Q: The target is a permuted papain-like amidase of the YaeF/YiiX, C92 family, from Apilactobacillus.

Target sequence: MFVLKNGDLLFFRKDSNQLSKAIVNSTSHNKAIQYDHVAIIIYNGKIPYVYEACPKYGVRKTSFINFTKDINSNIDLYRLKTTFNTQKLYKEAESYLGLPYNHSFSPDEPGFYCADFIYESFEHRFFHLIPMQFGPNHTIDNYWKKYYRKIGKKIPLNKPGLNPNDMIKQGSLNLIKANFMIEKVD

Starting minibinder: MTIMKQLGRYVVQYSKENGLSFLLPDEKIDYVVNLFADEEGIDEEKREILKERQKSFKEVVEFPRQ

Computed backbone of the complex, before any changes:
């Protein structure tokens, strides 16, 4: 039996759209498990909330109970190997609520994407930024060329960034429960 | 945290306190960035860069692609 704890991370398995596929293709070196989004559990008093930077709503929080009503992805639960200051995590994450999603993934933009929201909320303690890649073997996938053309931005190639798959590879997390939540839960 | 993310946090706080959207009109962006820059001791050249970046971000978010 397991219990949700402050700082628990929800890693979303998703391969249902072109953006998710492009993120996975650009960021995964091991094809066994592929993630395209990450969110974090933070208790508000005794009530667990899911905090995330998501494309549709930006940086937001949803009570865990409400979050479980509309699960559209298979989700694995991960946990930090080390302890941390939960009140500091809460204060940091709260200070970012309402910021928009950073669709360019560029560090020169004011908003957040999924991984760098968590990186900042932990004050850089457990993850580090890496040079962003947009295709295998230092290539640029055609999906990303079209993507950045549409939004009128330069591809932030080699700029500091982070993604869900590299967060796991950095070694600060343990898998707690695979298939913690399942799309179309019966 | 980058200066742009610090600015973003400042803008969201300002917007909440004034009942406004994070996606401010350009003249309001200039005003809010100047407030931020005055508090942080940011020089004239750098604050103009911050204004341009905030306005550019707003254009992408305001006119989403289909």
């Amino acid at each position: 039996m397991f219990v949700l704890k402050n700082g628990d991370l929800l890693f979303f398995r998703k391969d249902s759209n072109q953006l998710s596929k492009a993120i996975v293709n650009s960021t995964s070196h091991n094809k066994a498990i592929q993630y395209d989004h990450v969110a974090i559990i933070i208790y508000n008093g005794k009530i667990p909330y899911v905090y995330e930077a998501c494309p549709k709503y930006g940086v937001r929080k949803t009570s865990f109970i409400n979050f479980t009503k509309d699960i559209n992805s298979n989700i694995d639960l991960y946990r930090l190997k080390t302890t941390f200051n939960t009140q500091k995590l809460y204060k940091e994450a709260e200070s970012y609520l309402g910021l928009p999603y950073n669709h360019s993934f560029s560090p020169d933009e004011p908003g957040f994407y999924c991984a760098d929201f968590i990186y900042e909320s932990f004050e850089h303690r457990f993850f580090h930024l890496i040079p962003m890649q947009f295709g295998p073997n230092h290539t640029i996938d055609n999906y990303w060329k079209k993507y950045y053309r549409k939004i009128g931005k330069k591809i932030p190639l080699n700029k500091p960034g982070l993604n869900p798959n590299d967060m796991i590879k950095q070694g600060s997390l343990n898998l707690i429960k695979a298939n913690f939540m399942i799309e179309k839960v019966d | 945290m980058t200066i742009m993310k610090q600015l973003g946090r400042y803008v969201v706080q300002y917007s909440k306190e004034n009942g406004l959207s994070f996606l401010l009109p350009d003249e309001k962006i200039d005003y809010v960035v100047n407030l931020f820059a005055d508090e942080e001791g940011i020089d004239e050249e750098k604050r103009e860069i911050l204004k341009e970046r905030q306005k550019s971000f707003k254009e992408v978010v305001e006119f989403p692609r289909q």

A: Every structure and outcome here is predicted by a model rather than measured.

Q: What happens when the binder takes two mutations, lysine 5 to glutamate and valine 12 to phenylalanine?

A: Both sit in helix 1. Lys5 forms a salt bridge with target Asp116, hydrogen-bonds to the Gly111 backbone and lies against Phe112; Val12 rests on target Gly98 and Leu99. The mutant is far inferior by the score and cannot be placed reliably, so the starting design remains the baseline. Repulsion from Asp116 or crowding by the ring could be responsible.

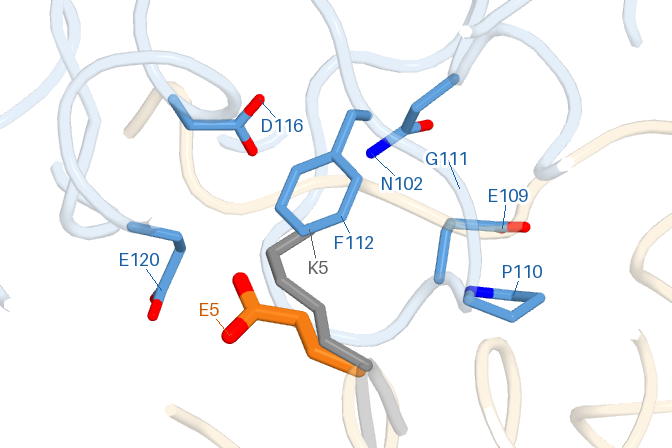
Lysine 5 to glutamate, overlaid on the earlier pose, with the old side chain gray, the new one orange and target residues including Phe112 and Asp116 blue. The close-ups each come from a single predicted structure, whose polar contacts are dashed; the text goes by what most predictions agree on, which may be fewer bonds.

Q: What about methionine 1 to glycine with arginine 65 to lysine?

A: At the binder's N-terminus, Met1 lies against target Tyr96 and Glu120, while Arg65 in helix 3 grazes target Lys150. A much weaker binder is expected, with no dependable pose. Removing the methionine side chain seems the likelier cause, though the mutations are not separated.

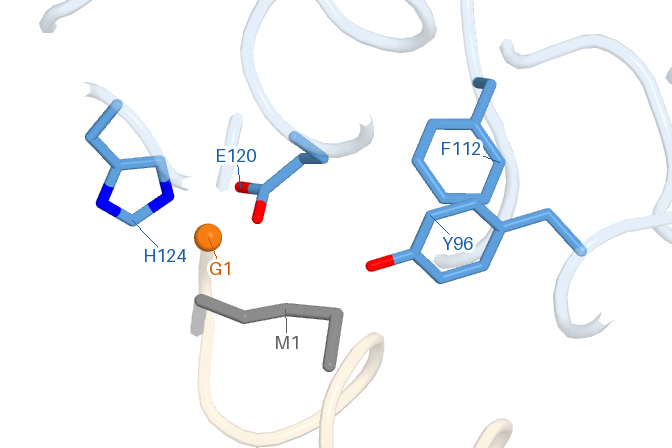
Methionine 1 to glycine, beside target Tyr96 and Glu120.

Q: And glutamine 54 to histidine?

A: Gln54, in helix 3, only brushes target Pro110. This mutant is far superior by the score and becomes the baseline. His54 settles against Pro110, plausibly because a flat ring suits proline's surface. Binder Thr2 and Lys5 gain packing with target Pro107, and binder Phe22 with Leu99, while binder Arg53 loses its packing and salt bridge with Asp108.

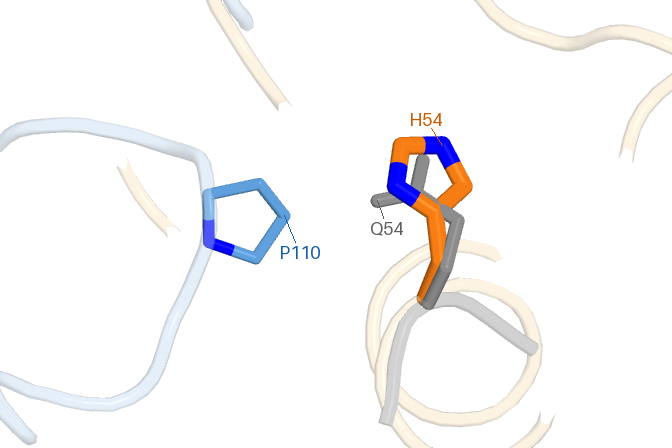
Glutamine 54 to histidine, beside target Pro110.

Q: How does phenylalanine 57 to tyrosine fare?

A: From helix 3, Phe57 contacts target Pro100, Glu109, Pro110 and Gly111. The tyrosine mutant is expected to be a much weaker binder, and the baseline stands. Its placement is uncertain, but the added hydroxyl may be hard to accommodate in a snug site.

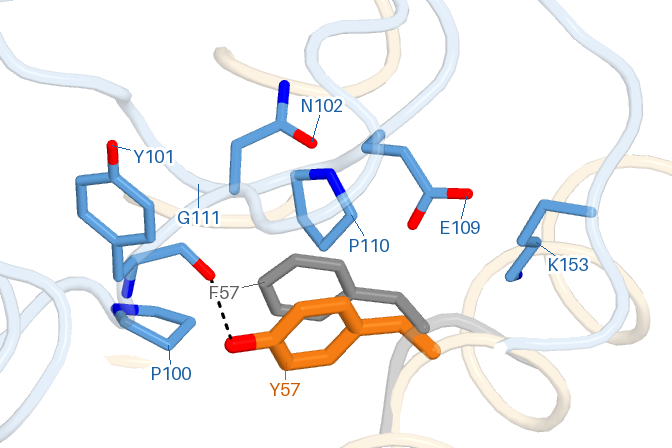
Phenylalanine 57 to tyrosine, among target Pro100, Glu109, Pro110 and Gly111.

Q: What does arginine 53 to glutamate do?

A: In this baseline, Arg53 of helix 3 just skims target Asp108 and Glu109. The score is essentially unchanged, and the mutation is not kept. Glu53 makes no lasting contact, suggesting that the position contributes little.

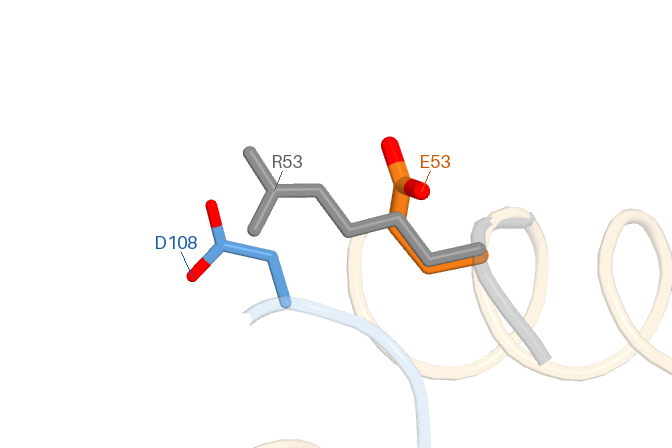
Arginine 53 to glutamate, near target Asp108.

Q: How about methionine 4 to lysine with valine 60 to isoleucine?

A: Met4 in helix 1 lies along target Asp108, Glu109 and Pro110, and Val60 in helix 3 meets target Lys153. By the score, the pair is far inferior. No trustworthy pose emerges to explain it; lysine may pack less well than methionine, or isoleucine may be too bulky.

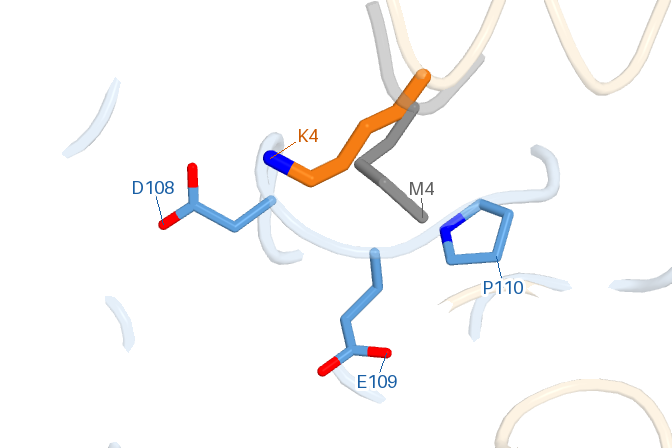
Methionine 4 to lysine, beside target Asp108, Glu109 and Pro110.

Q: And phenylalanine 22 to leucine?

A: Phe22 reaches from a binder loop to target Leu99 and Pro100. The prediction is a much weaker binder, without a reliable pose. Since leucine is also hydrophobic, the ring's reach or flat shape probably matters.

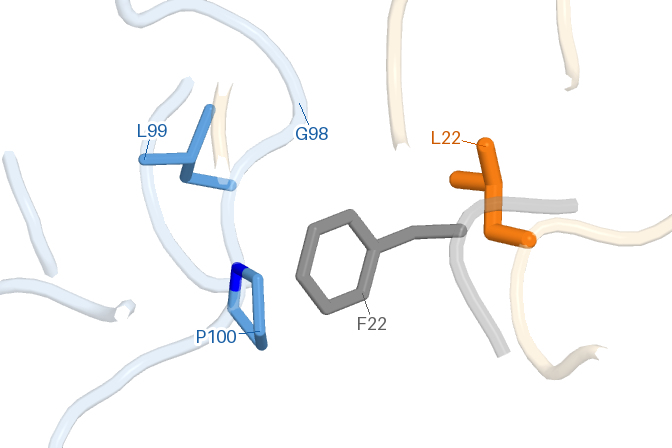
Phenylalanine 22 to leucine, near target Gly98, Leu99 and Pro100.

Q: What comes of methionine 1 to glutamate plus valine 12 to lysine?

A: Met1 still touches target Tyr96 and Glu120, and Val12 covers target Gly98 and Leu99. The mutant is far inferior by the score, and its position on the target is unresolved. Both mutations put charge where nonpolar side chains pack, and Glu1 may also repel Glu120, so either could be at fault.

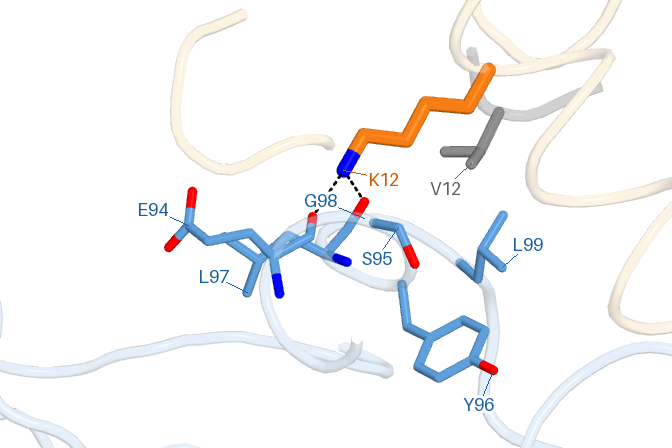
Valine 12 to lysine, along target residues Glu94 through Leu99.

Q: What about tyrosine 10 to phenylalanine with proline 64 to phenylalanine?

A: Neither Tyr10 in helix 1 nor Pro64 in helix 3 touches the target consistently. This mutant is expected to be a much stronger binder, and both mutations join His54 in the baseline. Phe64 nestles against target His103, Tyr147 and Ile151, while Phe10 stays out of contact. Binder Thr2 and the Met4 backbone now hydrogen-bond to target Asp108, as contacts with Pro107 disappear. The new aromatic packing is a plausible explanation, although neither mutation is assessed alone.

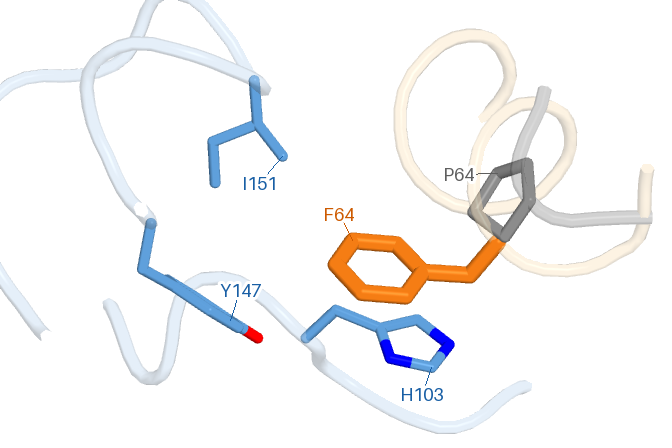
Proline 64 to phenylalanine, with target His103, Tyr147 and Ile151.

Q: How do methionine 4 to arginine and arginine 53 to lysine compare?

A: Met4 spans target Asp108 to Pro110, and in this baseline Arg53 engages Asp108 through a salt bridge and a hydrogen bond to its backbone. The pair is inferior by the score. Arg4 gains a salt bridge with target Glu109 but leaves Pro110, and Lys53 disengages. Contacts with target Glu92, Leu97 and Glu120 also vanish, suggesting that the new charge pair comes at the cost of helix 1's fit.

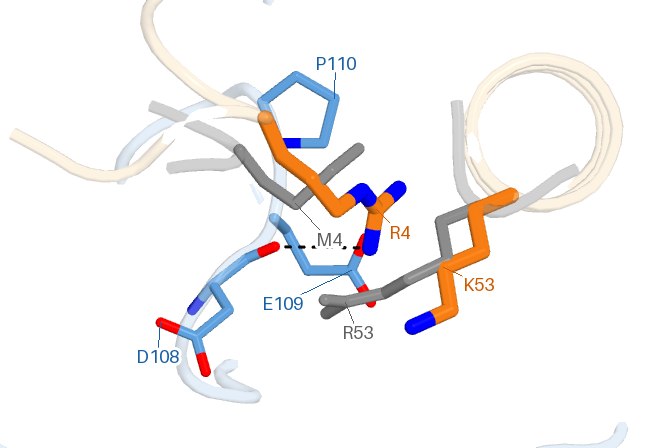
Methionine 4 to arginine and arginine 53 to lysine, with target Asp108, Glu109 and Pro110.

Q: And methionine 1 to phenylalanine with phenylalanine 63 to alanine?

A: Met1 sits against target Tyr96 and Glu120, and Phe63 in helix 3 against target Ile151. The result is expected to be a much weaker binder. Phe1 keeps methionine's partners, whereas Ala63 no longer reaches the target. Lost hydrophobic cover on Ile151 is the likelier reason, though Phe1 may carry a cost too.

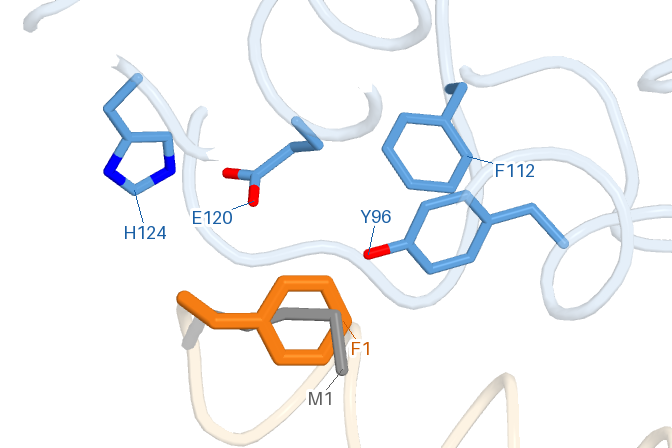
Methionine 1 to phenylalanine, near target Tyr96 and Glu120.

Q: What happens with lysine 5 to arginine and arginine 53 to glutamate?

A: Lys5 pairs with target Asp116, leans on Phe112 and hydrogen-bonds to the Glu109 and Gly111 backbones; Arg53 pairs with target Asp108. By the score, this mutant is inferior. Arg5 adds a salt bridge to target Glu120 but loses the Glu109 bond. Glu53 disengages, and binder Thr2 and Met4 lose their hydrogen bonds to Asp108. Glutamate 53 makes little difference on the earlier baseline, so arginine may fit position 5 less well than lysine's compact tip.

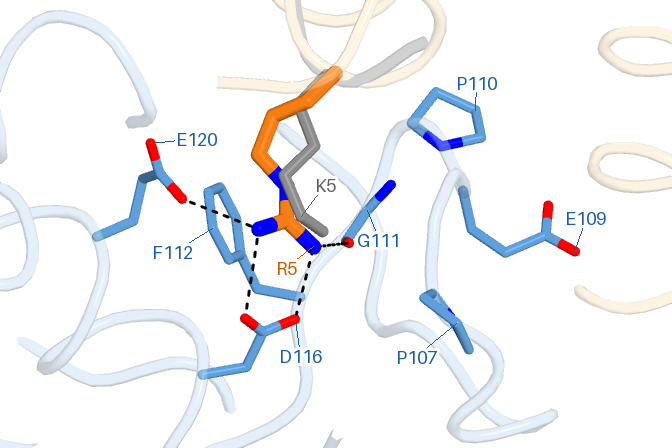
Lysine 5 to arginine, among target Glu109, Gly111, Asp116 and Glu120.

Q: How about lysine 5 to methionine with phenylalanine 57 to tyrosine?

A: Lys5 holds that same polar network, and Phe57 now touches target Asn102 as well as its earlier partners. A much weaker binder is predicted. Met5 contacts target Phe112 and Glu120 but cannot replace lysine's salt bridge or hydrogen bonds. Tyr57 bonds to the target's Pro100 backbone and loses Asn102. Given tyrosine's earlier result alone, both mutations may contribute.

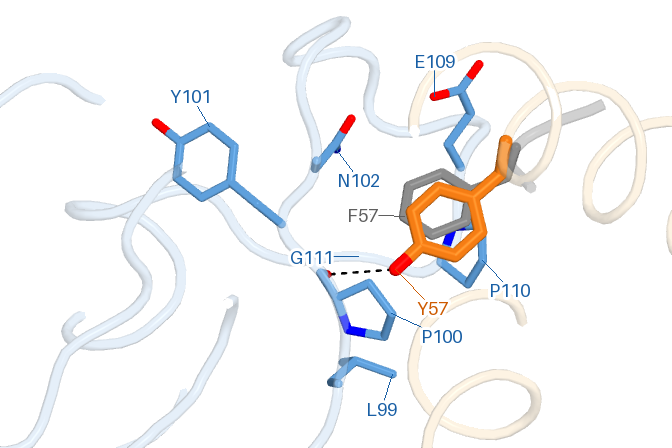
Phenylalanine 57 to tyrosine, with target Pro100, Asn102 and Pro110.

Q: And phenylalanine 57 to leucine with arginine 65 to phenylalanine?

A: Phe57 lies against target Pro100, Pro110 and their neighbours, while Arg65 has only a glancing contact with Pro100. This pair is far inferior by the score. With no credible pose, contacts cannot explain the drop, though leucine may underfill the ring's site.

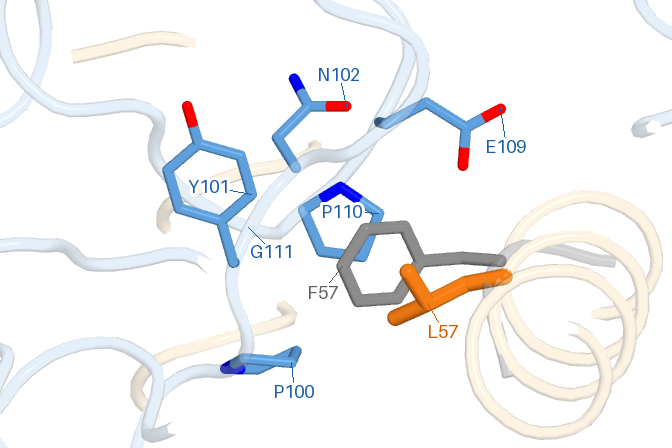
Phenylalanine 57 to leucine, near target Pro100, Asn102 and Pro110.

Q: What if phenylalanine 57 to leucine comes with serine 56 to aspartate?

A: Ser56 hydrogen-bonds to target Lys153, next to Phe57's site on the prolines. The mutant is expected to be a much weaker binder. Asp56 forms a salt bridge with Lys153, but Leu57 retains only the prolines, losing target Asn102, Glu109 and Gly111. Both Leu57 mutants fare badly, which points to the missing ring without isolating it.

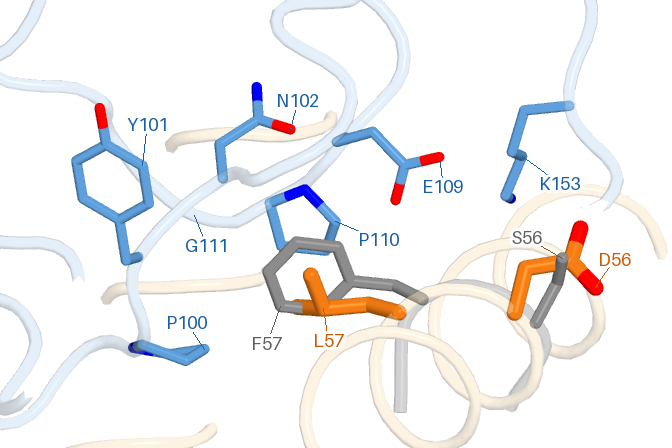
Phenylalanine 57 to leucine and serine 56 to aspartate, with target Pro100, Pro110 and Lys153.

Q: What does arginine 53 to asparagine do?

A: Arg53 has its salt bridge and hydrogen bond with target Asp108. Predicted binding is about the same, so the baseline stays. Asn53 makes no steady contact, while binder Thr2 gains a bond to the target's Pro107 backbone and binder Val60 reaches Ile151. As with glutamate here, the arginine appears dispensable.

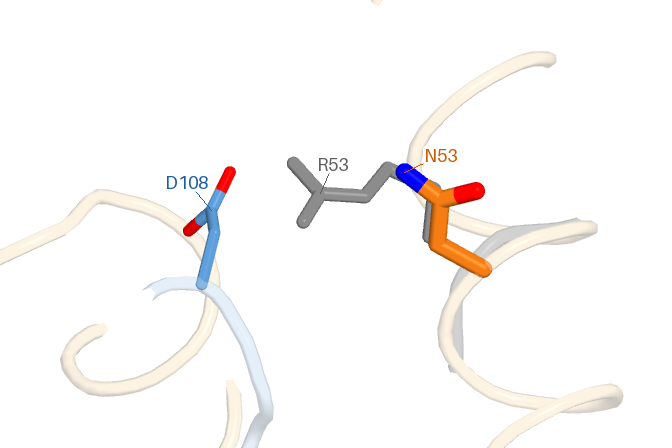
Arginine 53 to asparagine, beside target Asp108.

Q: And arginine 9 to lysine with lysine 16 to isoleucine?

A: In helix 1, Arg9 forms a salt bridge with target Glu92 and rests on Ser95 and Tyr96, while Lys16 hydrogen-bonds to the target's Leu97 backbone. The score puts this mutant far inferior to the baseline. Lys9 keeps the packing and bonds to Ser95 but loses Glu92, perhaps for lack of reach. Ile16 has no side-chain donor and drops out of contact. Either loss could matter.

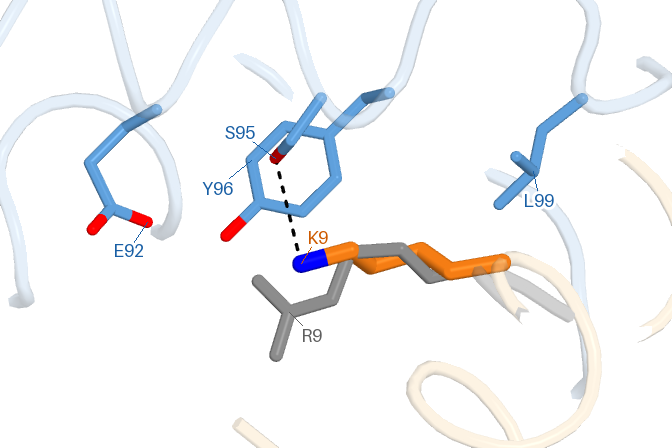
Arginine 9 to lysine, near target Glu92, Ser95 and Tyr96.

Q: Which design is best overall?

A: It carries glutamine 54 to histidine, tyrosine 10 to phenylalanine and proline 64 to phenylalanine. Its interface is confidently modelled, and it is expected to be a much stronger binder than the start.

Final sequence: MTIMKQLGRFVVQYSKENGLSFLLPDEKIDYVVNLFADEEGIDEEKREILKERHKSFKEVVEFFRQ

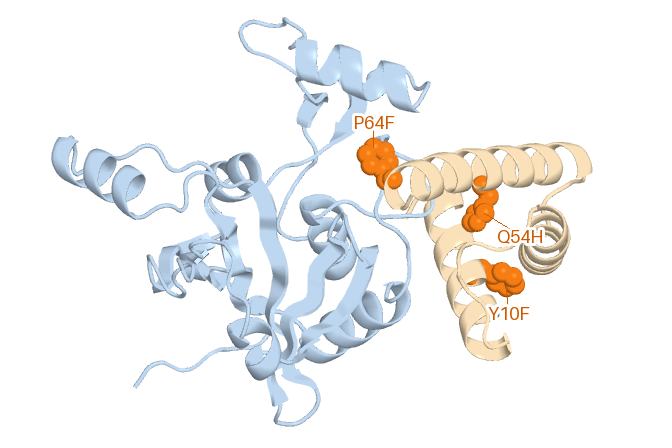
The whole final complex, with the target pale blue, the binder pale orange and the changed side chains as orange spheres.

Q: What does this target want from a binder?

A: The predictions favor rings against its prolines and nonpolar patches: binder Phe22 on target Pro100, His54 on Pro110, Phe57 on both, Phe63 on Ile151, and Phe64 on His103, Tyr147 and Ile151. Along helix 1 they favor particular positive side chains, with Lys5 at target Asp116, Arg9 at Glu92 and Lys16 at the Leu97 backbone. Uncharged packing from binder Met1, Met4 and Val12 completes that side. The evidence is clearest for positions 22, 54 and 57, since the rest comes from paired mutations.

Binder position 53 tolerates glutamate or asparagine. The predictions disfavor leucine at 22 and tyrosine at 57 and, less certainly, smaller side chains at 57 or 63 and charges at 1, 4 or 12. They also argue against trading an existing fit for a new salt bridge, as the mutants that gain one at position 4, 5 or 56 all lose other contacts and are inferior by the score.